Improving a nanobody against a LysR family regulator

The target was a LysR family transcriptional regulator from Bacillota, possibly a single domain of it: MEWQQLEYFRVVARLEHFGQAAKELAIPQPALSRSISKLEEELGVPLFDRMGRSVYLNSFGRVFLERVEKGQSFA

The starting nanobody, numbered sequentially like the target, was: QVQLVESGGGVVQAGGSLRLSCAASGSSISNSLLAWYRQAPGNVRRLVAAIGSLDFLLNYEDSVRGRFTISRDNAENTVSLQMNSLKPEDTAIYYCNVGRYSYRTGRITESWGQGTQVTVSS

Predicted starting complex, target first:
């Protein structure tokens, strides 16, 4: 788990929009999407729900965000 | 393929405790979503608790929060459910579930155990 994956996650979690997050991060949206999906695979849980065109932070995502924003080390 | 075997079910009085265990074989569960579901008579199967690869990635049904604890042991390839302060409404068949997310396909594959009966008497 890398700090870049966590930074990307924080931006997507705040904006709840992959396209807007990719613009803010100045990266291609597919690269952002792959980084988030790889993080989810490493965690064994989805962090976002996709509902049509909308993306929302789910319950796992909220718990993970809390830990990321506290700057805690993960074991 | 992952094969799952539940154990630890039985009959217990209200207020009592049980510990369910689920042994996995065929593959490691290290990067898997592990879950317990239950199905009461006449009802659909519902999530009770789930745990991700990190111990704090937890989800509990509201009615069991504070009473049940899900845990994983990757070295023993097991997931457990400690059930305390049991109530008659906890009576159900409990099923172990293992899910694996693939970011390449965007799919979750699941395996289920056969279930173990928990009966809580008044």
């Amino acid at each position: 788990m890398e700090w870049q994956q966590l930074e990307y996650f924080r931006v997507v979690a705040r904006l709840e929009h992959f396209g807007q997050a990719a613009k803010e991060l100045a990266i291609p949206q597919p690269a952002l999407s792959r980084s988030i999906s790889k993080l989810e695979e490493e965690l064994g849980v989805p962090l976002f729900d996709r509902m049509g065109r909308s993306v929302y932070l789910n319950s796992f995502g909220r718990v993970f965000l809390e830990r990321v924003e506290k700057g805690q080390s993960f074991a | 393929q992952v094969q799952l075997v539940e154990s630890g079910g039985g009959v217990v009085q209200a207020g009592g405790s049980l510990r369910l265990s689920c042994a996995a074989s065929g593959s490691s569960i290290s990067n898997s979503l592990l879950a317990w579901y239950r199905q009461a008579p006449g009802n659909v199967r519902r999530l009770v608790a789930a745990i991700g690869s990190l111990d704090f990635l937890l989800n509990y049904e509201d009615s069991v929060r504070g009473r049940f604890t899900i845990s994983r042991d990757n070295a023993e390839n097991t997931v457990s459910l400690q059930m305390n302060s049991l109530k008659p409404e906890d009576t159900a068949i409990y099923y172990c579930n293992v899910g694996r997310y693939s970011y390449r396909t965007g799919r979750i594959t699941e395996s289920w155990g056969q279930g173990t009966q928990v009966t809580v008497s008044s």

All structures and binding outcomes here were computed, and none was measured.

The first mutant, Asn31→His + Tyr103→Lys, was predicted to bind more loosely than the starting nanobody. It altered the binding loops CDR1 and CDR3, but neither sequence could be placed reliably on the target, so no contact explained the loss. The starting sequence remained the working design.

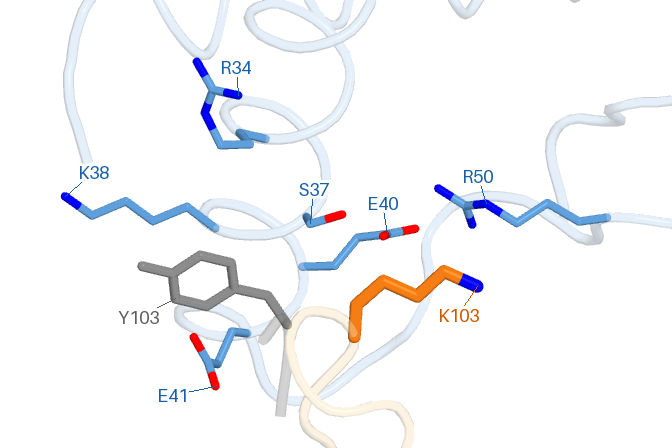
Tyr103→Lys near target Ser37, Lys38 and Glu41, with the old side chain gray, the new one orange and target residues blue. The close-ups each come from a single predicted structure, whose polar contacts are dashed; the text counts only contacts that most of the models share.

The Asn31→Phe + Phe56→Tyr mutant was predicted to gain affinity and became the working design. A credible binding position now emerged, with binder Phe31 against target Glu42, and Tyr56 of CDR2 against target Val63, Phe64 and Arg67. A ring can cover the carbon stem of a glutamate, and tyrosine suits a partly oily, partly charged patch, so either substitution could have helped.

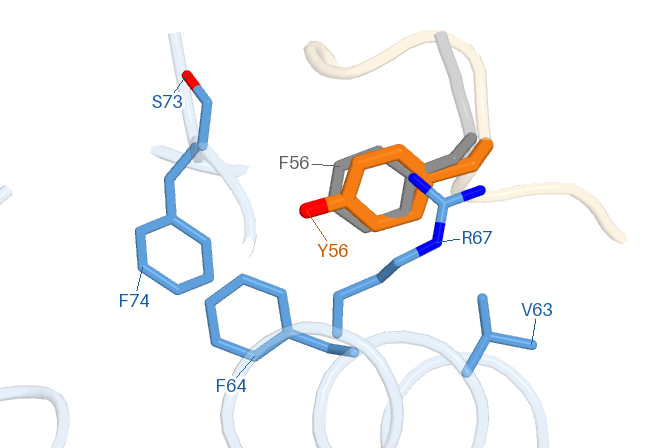
Phe56→Tyr beside target Val63, Phe64 and Arg67.

Modelling Leu33→Ile + Tyr56→His suggested much poorer binding. Binder Leu33 had only grazed target Gly44 and Val45, whereas Tyr56 had been well packed, and the mutant had no dependable placement. The smaller, more polar histidine seemed the likelier cause, though it was not tested alone.

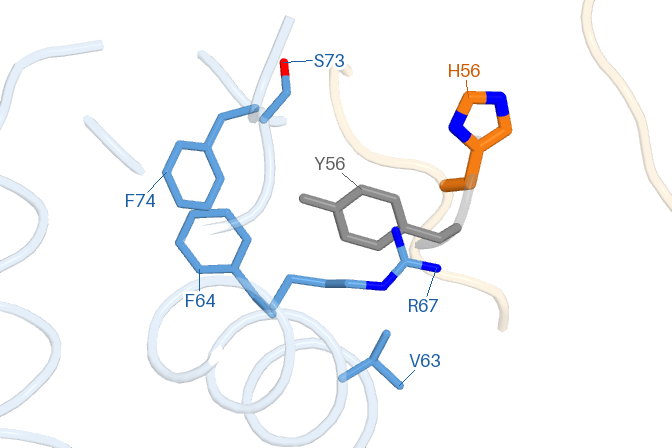
Tyr56→His overlaid on the earlier pose, with target Val63, Phe64 and Arg67.

With Asn59→Trp + Glu110→Gln, predicted binding was on par with the working design, which was retained. Binder residue 59 lay against target Phe60 as either asparagine or tryptophan, and residue 110 made no lasting contact in either form. The added aromatic surface brought no evident benefit.

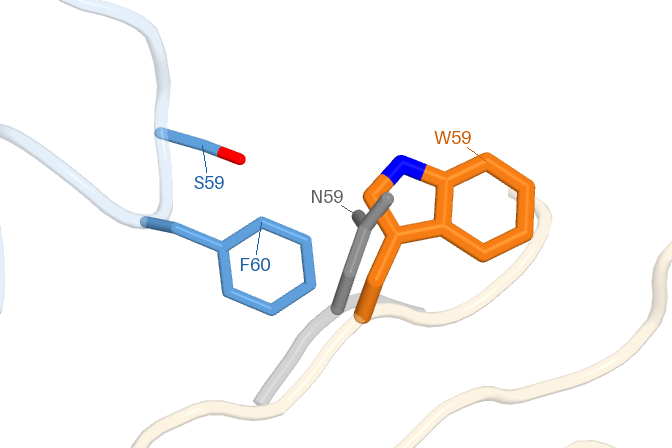
Asn59→Trp beside target Ser59 and Phe60.

The Leu54→Val + Tyr56→Gly mutant was predicted to lose much of its affinity. Binder Leu54 had rested on target Leu43, and Tyr56 on the patch around target Phe64. Shortening one side chain and removing the other probably stripped away too much packing surface, and no reliable complex was found.

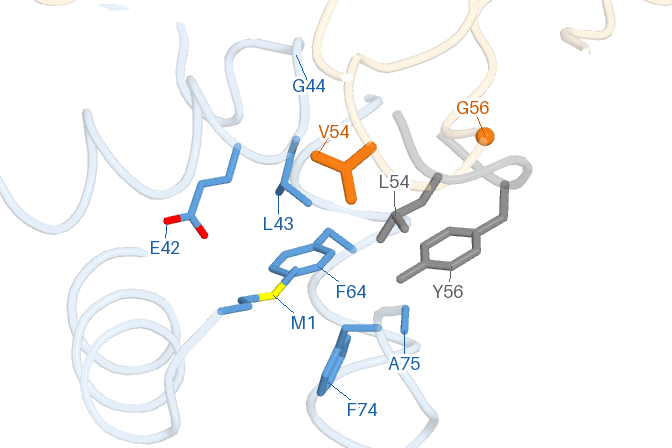
Leu54→Val + Tyr56→Gly overlaid on the earlier pose, with target Met1, Leu43 and Phe64.

Calculations on Phe31→Trp + Ser32→Thr pointed to poorer binding. Binder Phe31 had covered target Glu42 while Ser32 brushed target Gly44, but the mutant's position was uncertain. Both replacements were bulkier, so crowding was one possible reason.

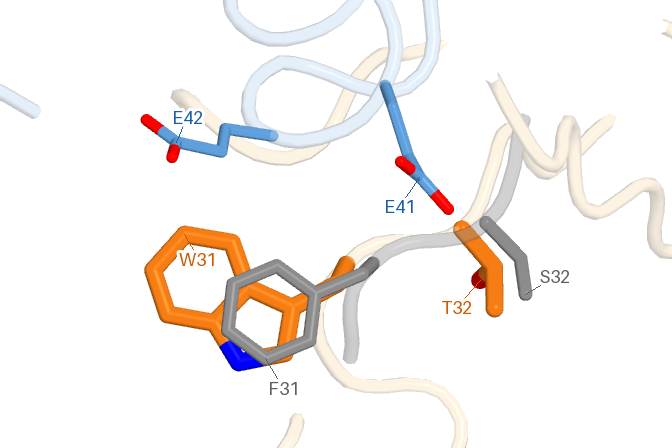
Phe31→Trp + Ser32→Thr near target Glu41 and Glu42.

With Ala50→Phe + Leu57→Asp, the binder was expected to be far looser than the working design. Binder Ala50 had made no stable contact, but Leu57 had sat among target Leu43, Val45 and Phe60. Burying a carboxylate among such nonpolar groups is costly, which could explain why the mutant found no convincing fit. The new ring at position 50 may also have interfered.

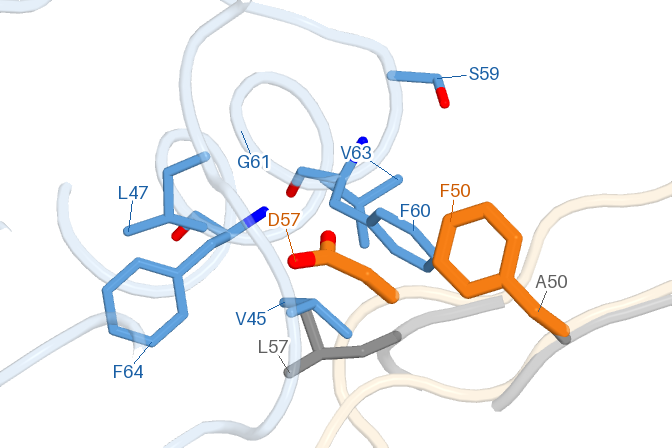
Ala50→Phe + Leu57→Asp overlaid on the earlier pose, with target Val45, Phe60 and Phe64.

The Leu58→Asn + Ser102→Arg mutant gained predicted affinity and became the working design. Binder Ser102 had scarcely reached target Glu41, whereas the longer, positively charged arginine formed a salt bridge with it. Binder residue 58 stayed at the fringe of target Phe60, and binder Leu57 lost its packing on that ring. The salt bridge was the most plausible source of the gain, although the two substitutions were not separated.

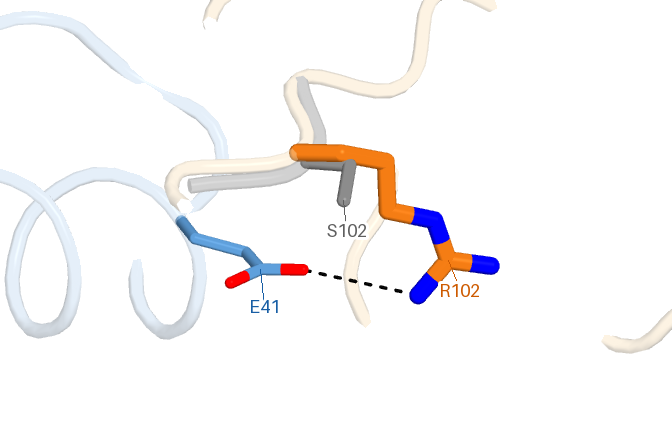
Ser102→Arg beside target Glu41.

Modelling Tyr101→Lys + Tyr103→Gly suggested much poorer binding. Both binder tyrosines had leaned on target Glu41, and Tyr103 also on target Ser37 and Lys38. Without them the nanobody could not be positioned with confidence. Lost packing on this helix, or extra loop flexibility from glycine, may have been responsible.

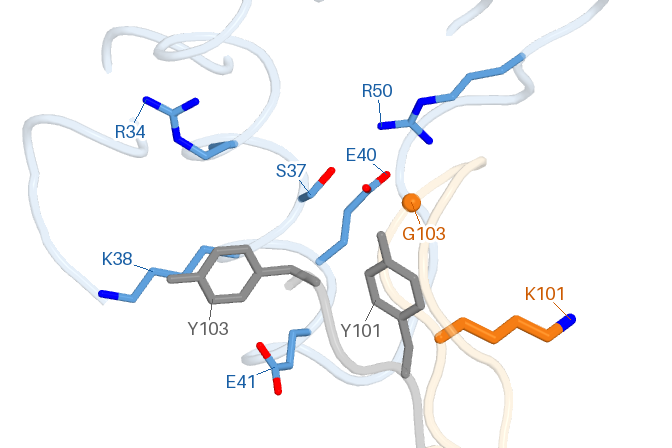
Tyr101→Lys + Tyr103→Gly overlaid on the earlier pose, with target Ser37, Lys38 and Glu41.

Phe31→Arg + Tyr101→Leu gave a binder predicted to be looser than the working design. Binder Arg31 lay against target Glu42 as phenylalanine had, with no salt bridge despite the opposite charges. At binder position 101, contact shifted from target Glu41 to Glu40 and Val45. These contacts did not reveal which substitution was at fault.

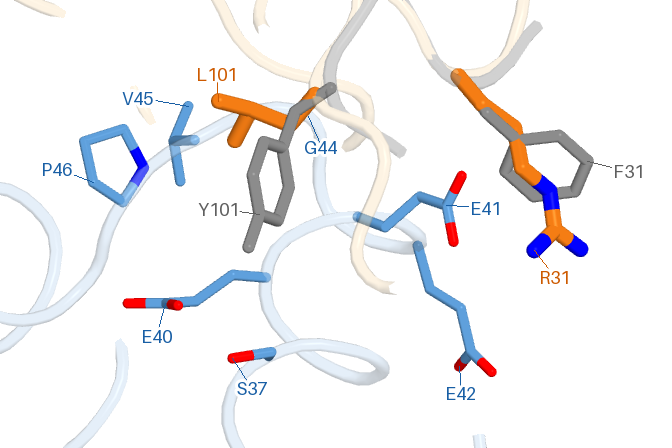
Phe31→Arg + Tyr101→Leu with target Glu40, Glu41, Glu42 and Val45.

The Tyr56→Phe + Thr105→His mutant was expected to lose affinity. Binder Phe56 kept the tyrosine's partners, and residue 105 had no steady contact before or after. Elsewhere, binder Leu57 gained target Val45 and Phe60, and binder Tyr101 traded target Glu41 for Val45, while binder Tyr103 let go of target Lys38 and Glu41. That retreat of CDR3 from the helix may have mattered, but it could not be pinned on the missing hydroxyl alone.

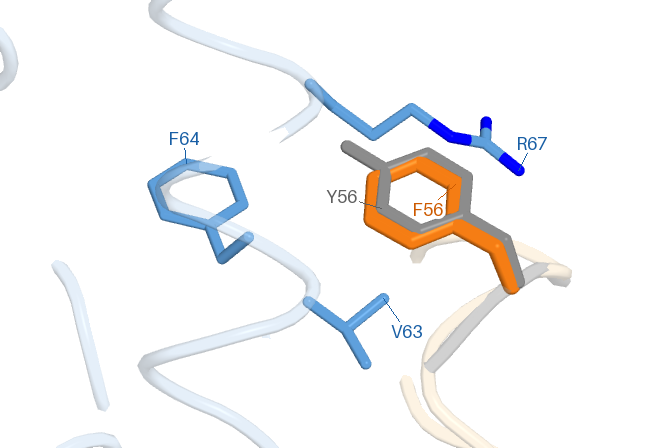
Tyr56→Phe beside target Val63, Phe64 and Arg67.

Calculations on Gly52→Ala + Tyr103→Ala + Ile108→Arg pointed to better binding, and all three entered the working design. Binder Gly52 had only skimmed target Leu43 and Val45, whereas alanine, with its added methyl, packed against Val45. Binder Ala103 gave up target Lys38 but kept Ser37 and Glu41, and its backbone now hydrogen-bonded to Glu41. Binder residue 108 remained without a steady partner.

Nearby, binder Leu33, Leu54 and Leu57 gained packing on target Val45, Phe64 and Phe60, respectively, while binder Tyr101 left target Glu41. Together the substitutions seemed to seat the nanobody more snugly on the hydrophobic surface.

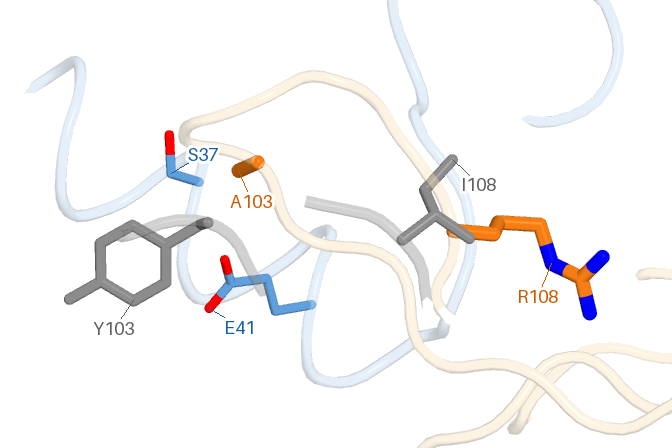
Tyr103→Ala + Ile108→Arg with target Ser37 and Glu41, the old binder overlaid on the new pose.

With Ser30→His + Tyr56→Leu + Leu57→Ile, predicted binding was far looser than in the working design. Binder Leu56 held target Arg67, adding a backbone hydrogen bond, but lost Val63 and Phe64. Binder Ile57 kept target Phe60 and Phe64 but lost Leu43 and Val63. Binder residue 30 lost a light touch on target Glu42, and binder Ser53 a hydrogen bond to the target Leu43 backbone. New contacts from binder Leu33 and Asn59 to target Phe60 did not compensate, suggesting that this patch needed shape as well as hydrophobicity.

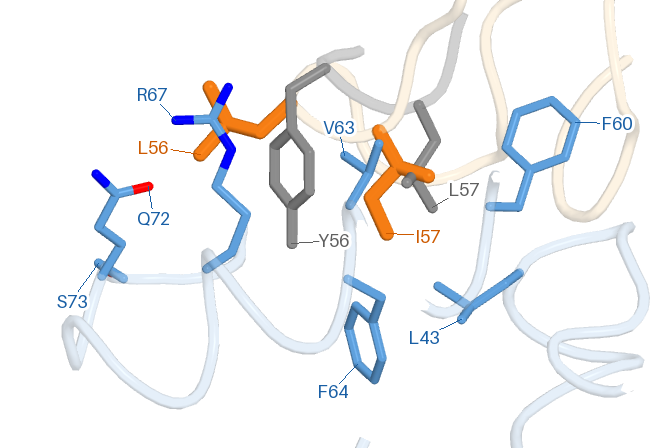
Tyr56→Leu + Leu57→Ile with target Leu43, Phe60, Val63, Phe64 and Arg67.

The Arg102→Asn + Ala103→Asn mutant was predicted to lose affinity heavily. By this stage binder Arg102 only brushed target Glu41, as did its replacement. Binder Asn103 kept the alanine's contacts and added hydrogen bonds to target Ser37 and Glu40, but binder Tyr101 came away from target Gly44 and Val45. Surface hydrogen bonds compete with water, and these perhaps could not repay the lost packing and positive charge.

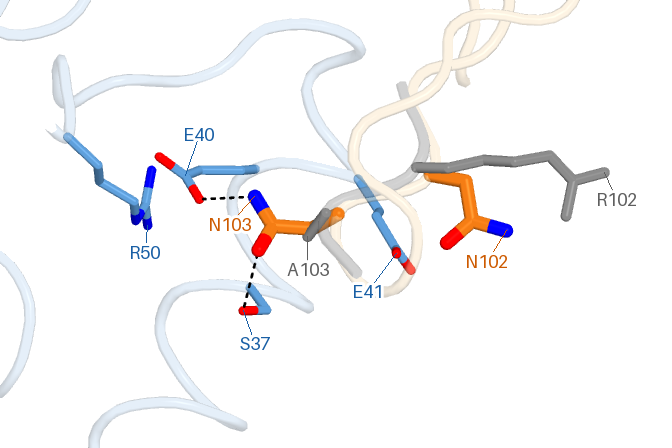
Arg102→Asn + Ala103→Asn with target Ser37, Glu40 and Glu41.

Modelling Phe31→Leu + Tyr101→Leu + Arg102→His suggested essentially unchanged binding, so the working design stood. Binder Leu31 still covered target Glu42, and His102 stayed at the edge of target Glu41. Binder Leu101 retained target Glu40, Val45 and Pro46, losing only Gly44. In this setting, leucine appeared able to stand in for both rings.

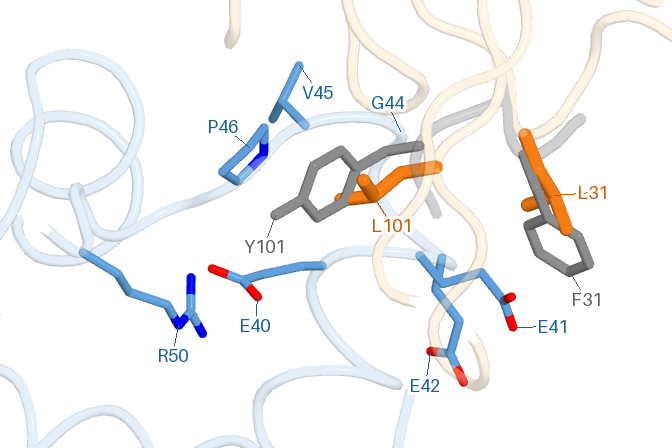
Phe31→Leu + Tyr101→Leu with target Glu40, Glu42, Val45 and Pro46.

Ala52→Gly + Leu54→Ile + Tyr56→Phe gave a binder computed to be far looser than the working design. Binder Ala52 had contacted target Val45, Leu54 had spanned target Met1, Leu43 and Phe64, and Tyr56 had covered target Val63, Phe64 and Arg67. The mutant had no trustworthy placement. Removing a methyl, moving a branch and removing a hydroxyl were each modest changes, but together they apparently spoiled the fit of CDR2.

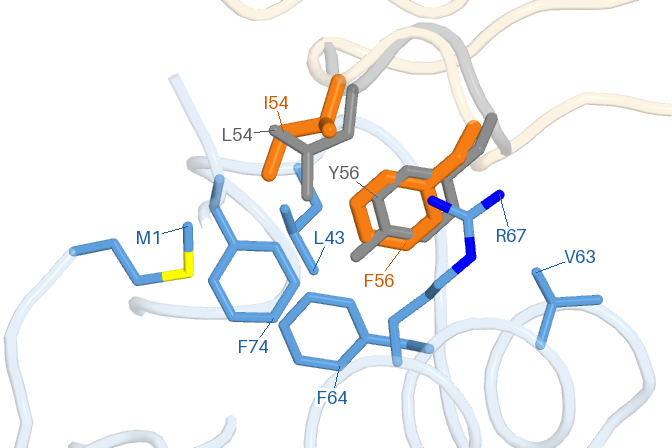
Leu54→Ile + Tyr56→Phe with target Met1, Leu43, Phe64 and Arg67.

The Ala52→Ser + Ser53→Asn mutant showed a large loss of predicted affinity. Binder Ser52 still met target Val45, but brought a polar group to a nonpolar partner. The side chain of binder Ser53 had hydrogen-bonded to the backbones of target Glu42 and Leu43. That of asparagine reached only Glu42, although the main-chain bond and packing with Leu43 survived. Binder Tyr56 also shifted from target Val63 to Phe74, and binder Asn59 gained target Phe60. Serine's short reach probably suited position 53 better.

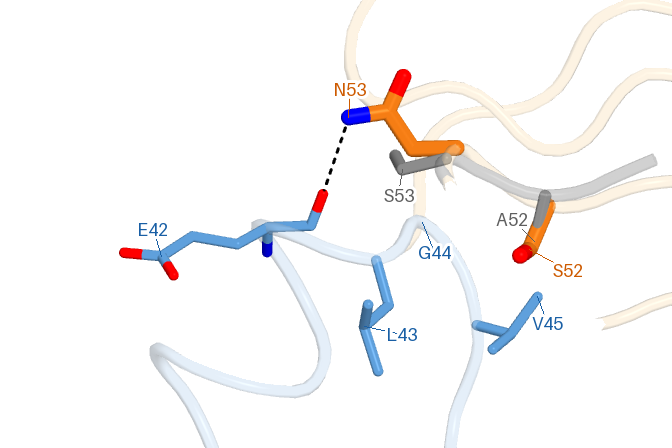
Ala52→Ser + Ser53→Asn with target Glu42, Leu43 and Val45.

The best design overall carried Asn31→Phe + Gly52→Ala + Phe56→Tyr + Leu58→Asn + Ser102→Arg + Tyr103→Ala + Ile108→Arg. It was predicted to bind far better than the starting nanobody, with moderate confidence in the modelled interface.

Its sequence was: QVQLVESGGGVVQAGGSLRLSCAASGSSISFSLLAWYRQAPGNVRRLVAAIASLDYLNNYEDSVRGRFTISRDNAENTVSLQMNSLKPEDTAIYYCNVGRYRARTGRRTESWGQGTQVTVSS

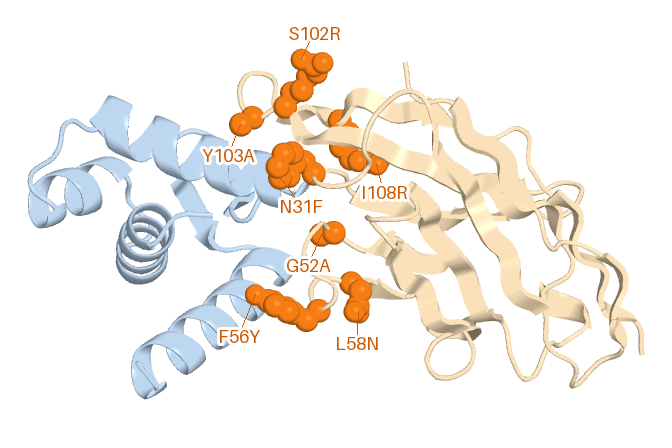
The whole complex, with the target pale blue, the binder pale orange and side chains that differ from the start as orange spheres.

The predictions favored a binder whose CDR2 fitted closely onto the hydrophobic surface of target Leu43, Val45, Phe60, Val63 and Phe64. On the binder, that meant a small nonpolar alanine at 52, a serine at 53 to hydrogen-bond with the target backbone, leucines at 54 and 57, and a tyrosine at 56 extending to target Arg67. Binder Leu33 added support on target Val45.

Around this core, the predictions favored a ring or leucine at binder position 31, against target Glu42, and at 101, against target Glu40, Val45 and Pro46. Alanine suited binder position 103, where the backbone bonded to target Glu41, while the salt bridge from binder Arg102 did not persist. The combinations to avoid put charge at binder position 57, shrank residue 56, reshaped the CDR2 leucines, or introduced new polar side chains at 52 and 53 or asparagines at 102 and 103. Because substitutions always came in groups, each single-position preference remained an inference.